Sequence variants of a minibinder against CsoR

The target is the bacterial copper-sensing transcriptional repressor CsoR.

Target sequence: MDRKEALQYLKTARGQTDAVIKMVEGGKYCIDISKQILACIALLKKANVNILNSHLQSCVKKAISSRDGEDIERKLKELAEIIEYLNKVL

Starting binder sequence: SSGSEELEAEIARRSRRIKRGNRKVARRFRRLLAQLRRDPGSRALKAQVRRAIRVLQALAREQREVLSAQ

In silico complex, binder last:
Amino acid sequence: MDRKEALQYLKTARGQTDAVIKMVEGGKYCIDISKQILACIALLKKANVNILNSHLQSCVKKAISSRDGEDIERKLKELAEIIEYLNKVL
Amino acid sequence: SSGSEELEAEIARRSRRIKRGNRKVARRFRRLLAQLRRDPGSRALKAQVRRAIRVLQALAREQREVLSAQ
């Protein structure tokens, strides 16, 4: 459910990448191409963060409600890993 | 134009703060994991876990706000 936004960002980035390919093939000015590439990167970044945040929120909810120490441990390991990847995207 | 530069600077400052907070929480989770392995029934350690998770939730909310401002 929460991944619908990420899917939309990815589809938009794919379409924009196709447009950039046409700009390169058409010999467009390099800064204009670079601006469009940066826009694609921003869309991919938003998708990536959306995926990580959606899973983080699910993991947080499960960890808060857990009564099992081993389950809590697994969730903490997963949360720490998700955090590392979030900072790579930021 | 001056307002736009100030907004971008504020977003950058918030992003750096979020990254630092995320690193602190991740280190705290790793320390708490080691402690829980030695004392898995500790109510005090579980309370510390829940507090660290609430800090993480606050950082995640702020991150979403920063991304929406871009």

All structures and shifts in binding described here are computational predictions, not experimental observations.

(1) The first variant introduces I53N into the starting design, where Ile53 of binder helix 2 rests against target Val60 and Ile64. Computed binding goes up sharply, and this variant becomes the parent, the best design so far and the basis for further changes. Binder Asn53 still touches Val60 and adds a hydrogen bond to target Gln57, while binder Ala26, Leu36 and Pro40 gain contacts. A small amide probably suits this border between polar and nonpolar surface.

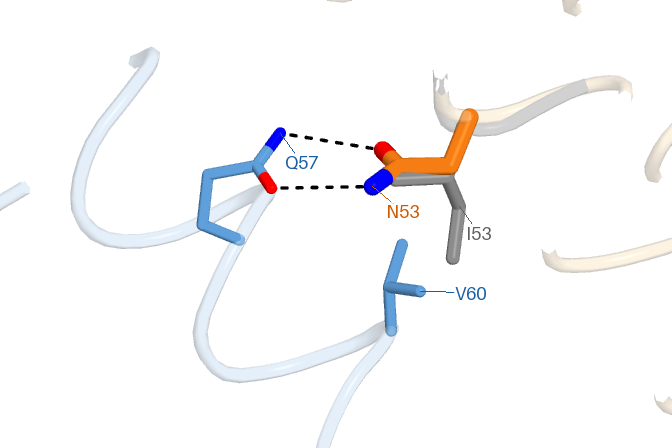
I53N near target Gln57 and Val60, with the old binder laid onto the new pose, the old side chain in gray, the new one in orange and target residues in blue. Dashes in these pictures mark polar contacts in a single prediction; a bond that most other predictions lack is treated as absent in the text.

(2) R64N replaces a helix 2 arginine that only grazes target Met1. The change is predicted to be harmless but brings no gain, so the parent stays. Asn64 lies against target Lys46 and Val49 and hydrogen bonds to Asn50, and it is unclear why these added contacts yield no benefit.

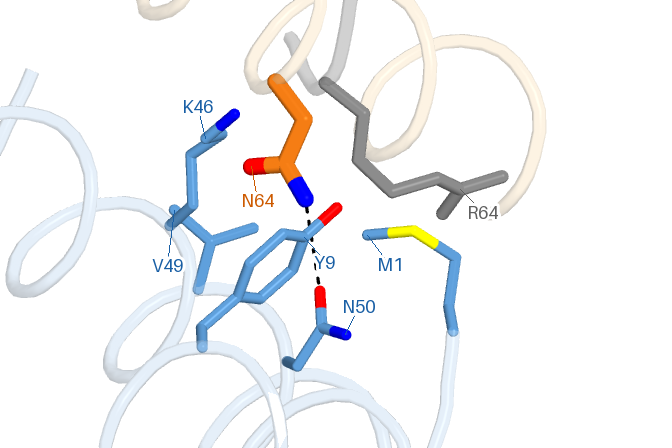
R64N with target Met1, Tyr9, Lys46, Val49 and Asn50.

(3) A26P+Q57V alters both helices. Ala26 in helix 1 sits against target Ala80 and Ile83, and Gln57 in helix 2 touches and hydrogen bonds to the target's own Gln57. Computed binding goes down steeply, and the pair is discarded. The complex cannot be modelled reliably, so the new contacts are unknown. Proline lacks a backbone amide hydrogen and may disrupt helix 1, while a valine side chain cannot hydrogen bond, but the two effects cannot be separated.

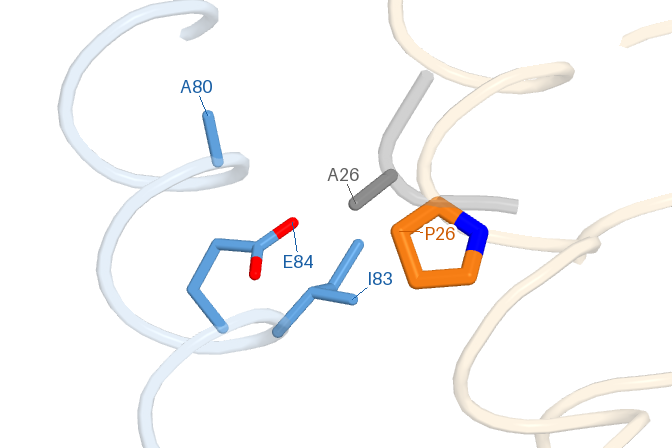
A26P with target Ala80, Ile83 and Glu84.

(4) R30H changes a helix 1 arginine that contacts target Ala80 and forms a salt bridge with Glu84. It is predicted to be harmful and is not kept. His30 still reaches Ala80, but the salt bridge disappears, as do contacts made by binder Lys19, Ala26 and Pro40. A shorter, mostly uncharged ring may be a poorer match for this acidic neighborhood. Binder Lys46 also comes near target Arg67, where the like charges could repel.

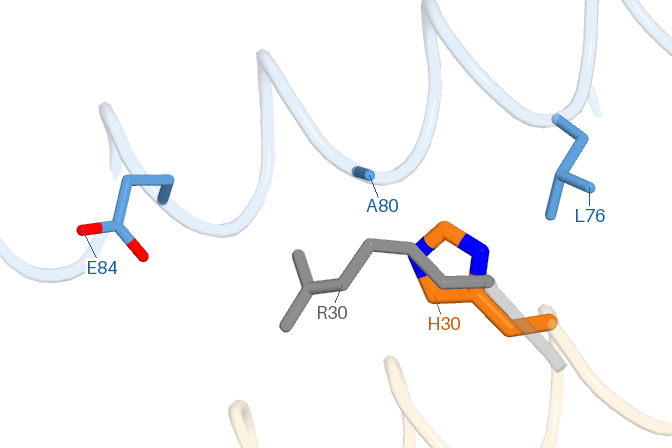
R30H with target Leu76, Ala80 and Glu84.

(5) N53M exchanges the binder asparagine that hydrogen bonds to target Gln57 and touches Val60. Computed binding goes down, so asparagine remains. Met53 spreads across target Leu56, Gln57 and Val60 without making the hydrogen bond. Since both isoleucine and methionine trail asparagine, a polar partner for target Gln57 appears to matter more here than nonpolar coverage.

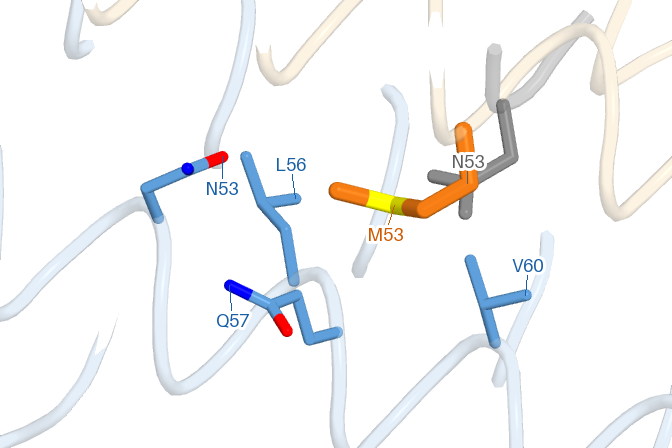
N53M with target Asn53, Leu56, Gln57 and Val60.

(6) L56R puts a charge on helix 2, where binder Leu56 meets target Leu56 and Ile83. Predicted binding is essentially level, and the parent is retained. Arg56 preserves both contacts and hydrogen bonds to target Asn53 and Gln57. Its aliphatic stem can evidently stand in for leucine, though the cost of partly burying a charge may cancel the value of the new bonds.

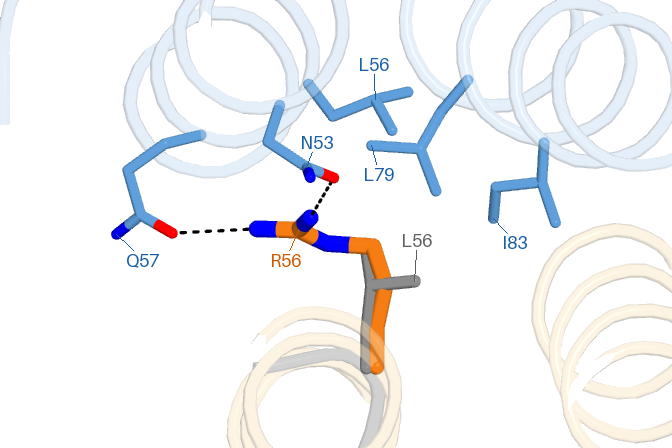
L56R with target Asn53, Leu56, Gln57, Leu79 and Ile83.

(7) K19A shortens a helix 1 lysine that lies along target Asn87, bonds to it through the binder backbone, and hydrogen bonds to the backbone of target Leu90. The change is predicted to be harmful and is dropped. Ala19 keeps only the backbone bond to Asn87, suggesting that a methyl group is too small to cover this part of the target.

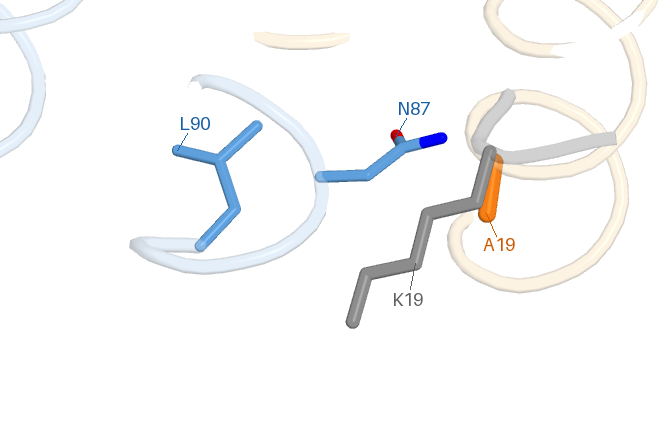
K19A with target Asn87 and Leu90.

(8) N22V replaces the helix 1 asparagine that nestles against target Ile83 and Asn87 and hydrogen bonds to the latter. With valine, computed binding goes down, and the parent stands. Val22 touches Asn87 but loses both the hydrogen bond and the Ile83 contact. The two side chains are similar in size, so the shape and polarity of the amide are the likely advantage.

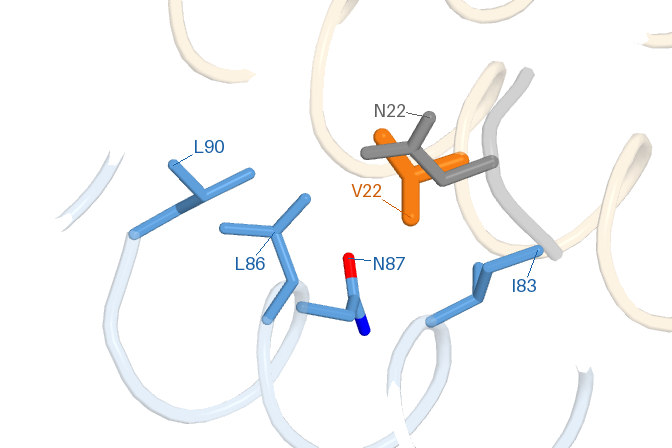
N22V with target Ile83, Leu86, Asn87 and Leu90.

(9) F29D substitutes aspartate for the helix 1 phenylalanine that leans on target Leu79 and Ile83. This is predicted to be very harmful, and Phe29 stays. Asp29 reaches only Leu79, and the salt bridge from binder Arg30 to target Glu84 is among the losses elsewhere. The likely cause is the removal of a large nonpolar ring, compounded by placing a carboxylate on a hydrophobic patch.

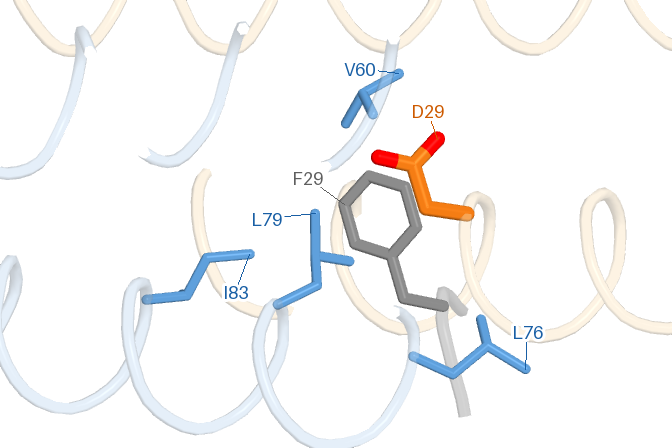
F29D with target Val60, Leu76, Leu79 and Ile83.

(10) L33G+R64N removes a helix 1 leucine that contacts target Glu73 and Leu76, along with the arginine that brushes target Met1. Computed binding goes up, and both changes enter the parent. Gly33 makes only faint contact with Glu73 and Leu76, as does Asn64 with target Met1 and Lys46. Elsewhere, binder Ala26 now meets target Glu84, and binder Arg37 settles against target Gly69 and Glu70. R64N alone is neutral on the same parent (variant 2), which points to L33G, by itself or in combination. Less bulk may let helix 1 seat more closely.

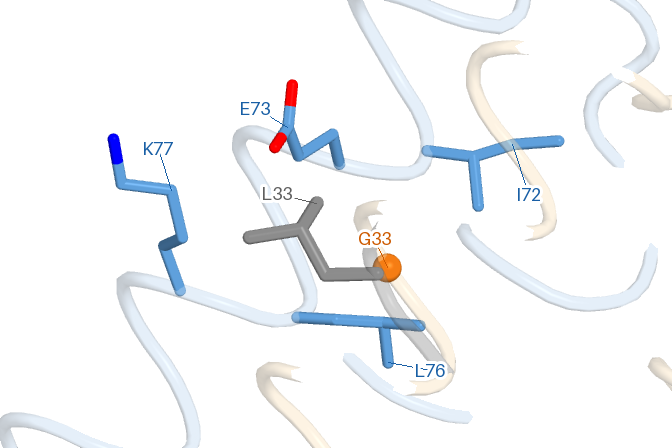
L33G with target Ile72, Glu73, Leu76 and Lys77.

(11) K19I places a branched, nonpolar residue where the binder lysine covers target Asn87 and bonds to the Leu90 backbone. The change is predicted to be harmless, with no advantage, and is not adopted. Ile19 loses the Leu90 bond but retains both the packing against Asn87 and the backbone bond to it. Taken with variant 7, this suggests that enough bulk to cover Asn87 matters more than charge or the Leu90 bond.

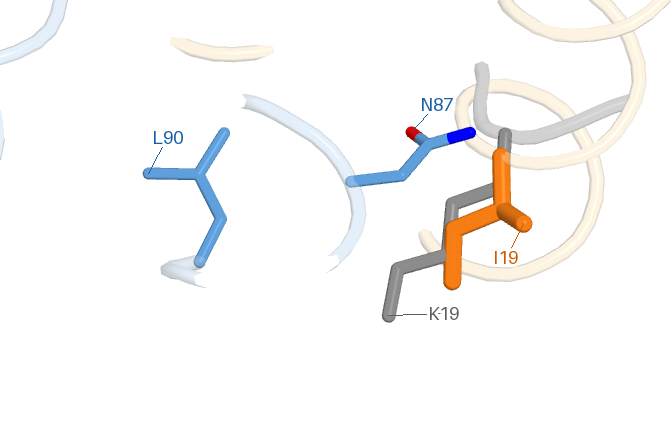
K19I with target Asn87 and Leu90.

(12) L56W enlarges the helix 2 leucine that faces target Leu56 and Ile83. It is predicted to be helpful, and the variant becomes the parent. Trp56 keeps these partners, extends to target Leu86 and hydrogen bonds to target Asn53, while binder Lys19 and Asn64 also gain contacts. Arginine bonds to the same asparagine without benefit in variant 6, so the gain probably depends on the broad, uncharged indole filling more of the hydrophobic surface.

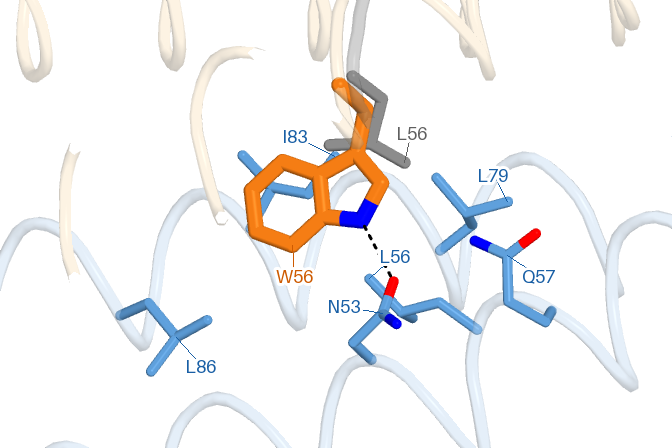
L56W with target Asn53, Leu56, Gln57, Leu79, Ile83 and Leu86.

(13) R37K+N64H changes one residue on each helix. Binder Arg37 touches target Gly69 and forms salt bridges with Glu70 and Glu73, while binder Asn64 contacts target Lys46 and Val49 and hydrogen bonds to Asn50. Computed binding hardly moves, and neither change is kept. Lys37 reproduces the arginine's interactions. His64 preserves those of asparagine and adds contacts with target Met1 and Tyr9 and a bond to the target Lys46 backbone. Both positions seem tolerant, although opposing effects could be cancelling.

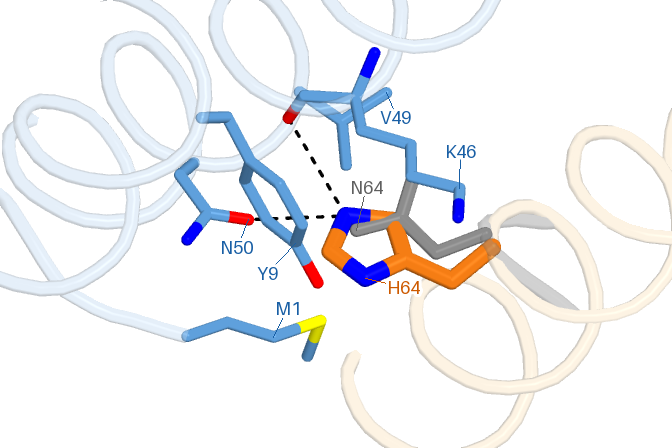
N64H with target Met1, Tyr9, Lys46, Val49 and Asn50.

(14) Q63V replaces a helix 2 glutamine that rests on target Leu90. Computed binding goes down, leaving the parent in place. Val63 still touches Leu90, so the local contacts do not explain the result. Valine is less favorable in helices and may shift the fit, consistent with binder Lys19 losing its bond to the target Asn87 backbone and binder Asn64 losing its packing against target Lys46 and Val49.

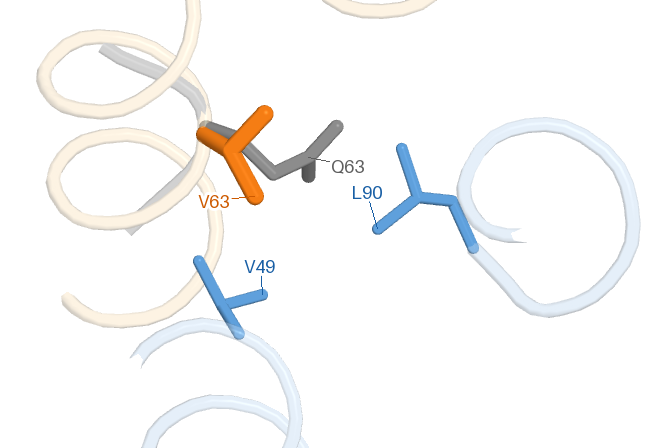
Q63V with target Val49 and Leu90.

(15) R30K swaps in lysine for the binder arginine that touches target Ala80 and pairs with Glu84. The swap is predicted to be harmless, though no improvement, and Arg30 is retained. Lys30 contacts Ala80 without forming the salt bridge. Loss of that bridge alone is therefore unlikely to explain the histidine result in variant 4, and a flexible, positively charged side chain may be sufficient.

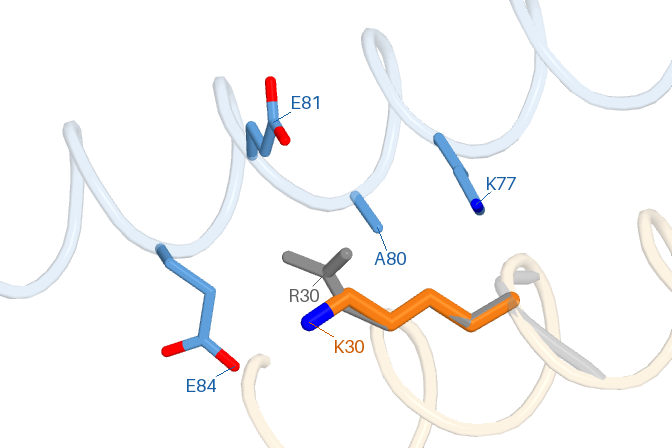
R30K with target Lys77, Ala80, Glu81 and Glu84.

(16) R50E reverses the charge of a helix 2 residue that lies against target Ile64. Computed binding stays about the same, as does the choice of parent. Glu50 also touches Ile64, suggesting that this contact relies on the aliphatic part of the side chain and is indifferent to the charge at its tip.

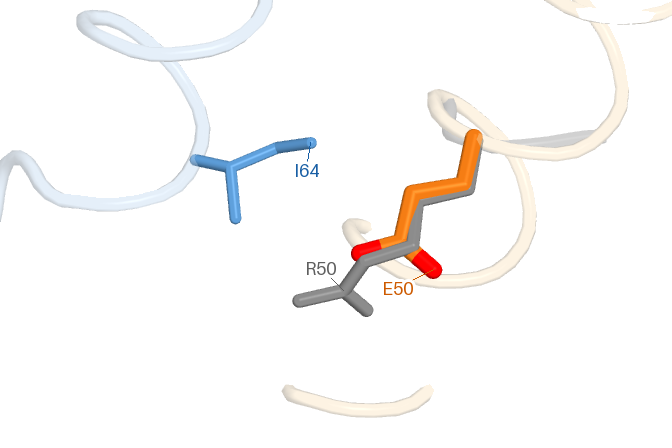
R50E with target Ile64.

The best design overall is variant 12, which carries L33G+I53N+L56W+R64N. It is predicted to bind far better than the starting design, and its interface is modelled with confidence.

Final binder sequence: SSGSEELEAEIARRSRRIKRGNRKVARRFRRLGAQLRRDPGSRALKAQVRRANRVWQALAREQNEVLSAQ

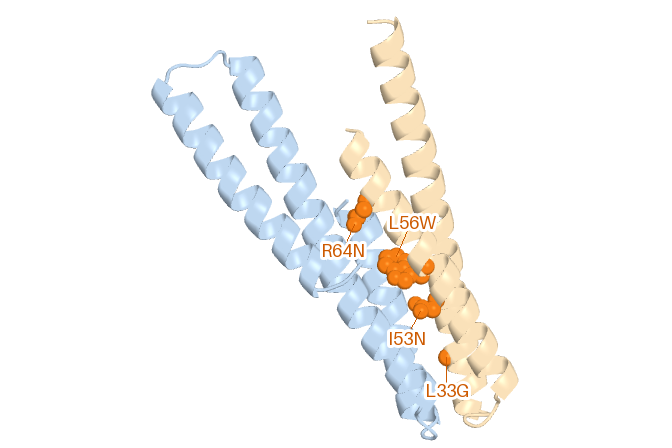
The whole final complex, with the target in pale blue, the binder in pale orange and the side chains that differ from the start as orange spheres.

The predictions favor a binder that covers the hydrophobic patch of target Leu56, Leu79, Ile83 and Leu86 with large aromatic side chains, Phe29 and Trp56. Around this core they favor amides that hydrogen bond to the target's own, with binder Asn53 facing target Gln57 and binder Asn22 facing target Asn87. Binder position 19 appears to need enough bulk to cover Asn87, and position 30 a flexible, positive side chain near target Glu84. Arginine or lysine at binder position 37 pairs with target Glu70 and Glu73. Glycine is preferred to leucine at position 33, at least alongside Asn64, while positions 50 and 64 look permissive.

The predictions disfavor aspartate at binder position 29 and the A26P+Q57V pair most strongly. They also argue against nonpolar replacements for the amides at 22, 53 and 63, alanine at 19 and histidine at 30. Added contacts alone do not reliably raise computed binding.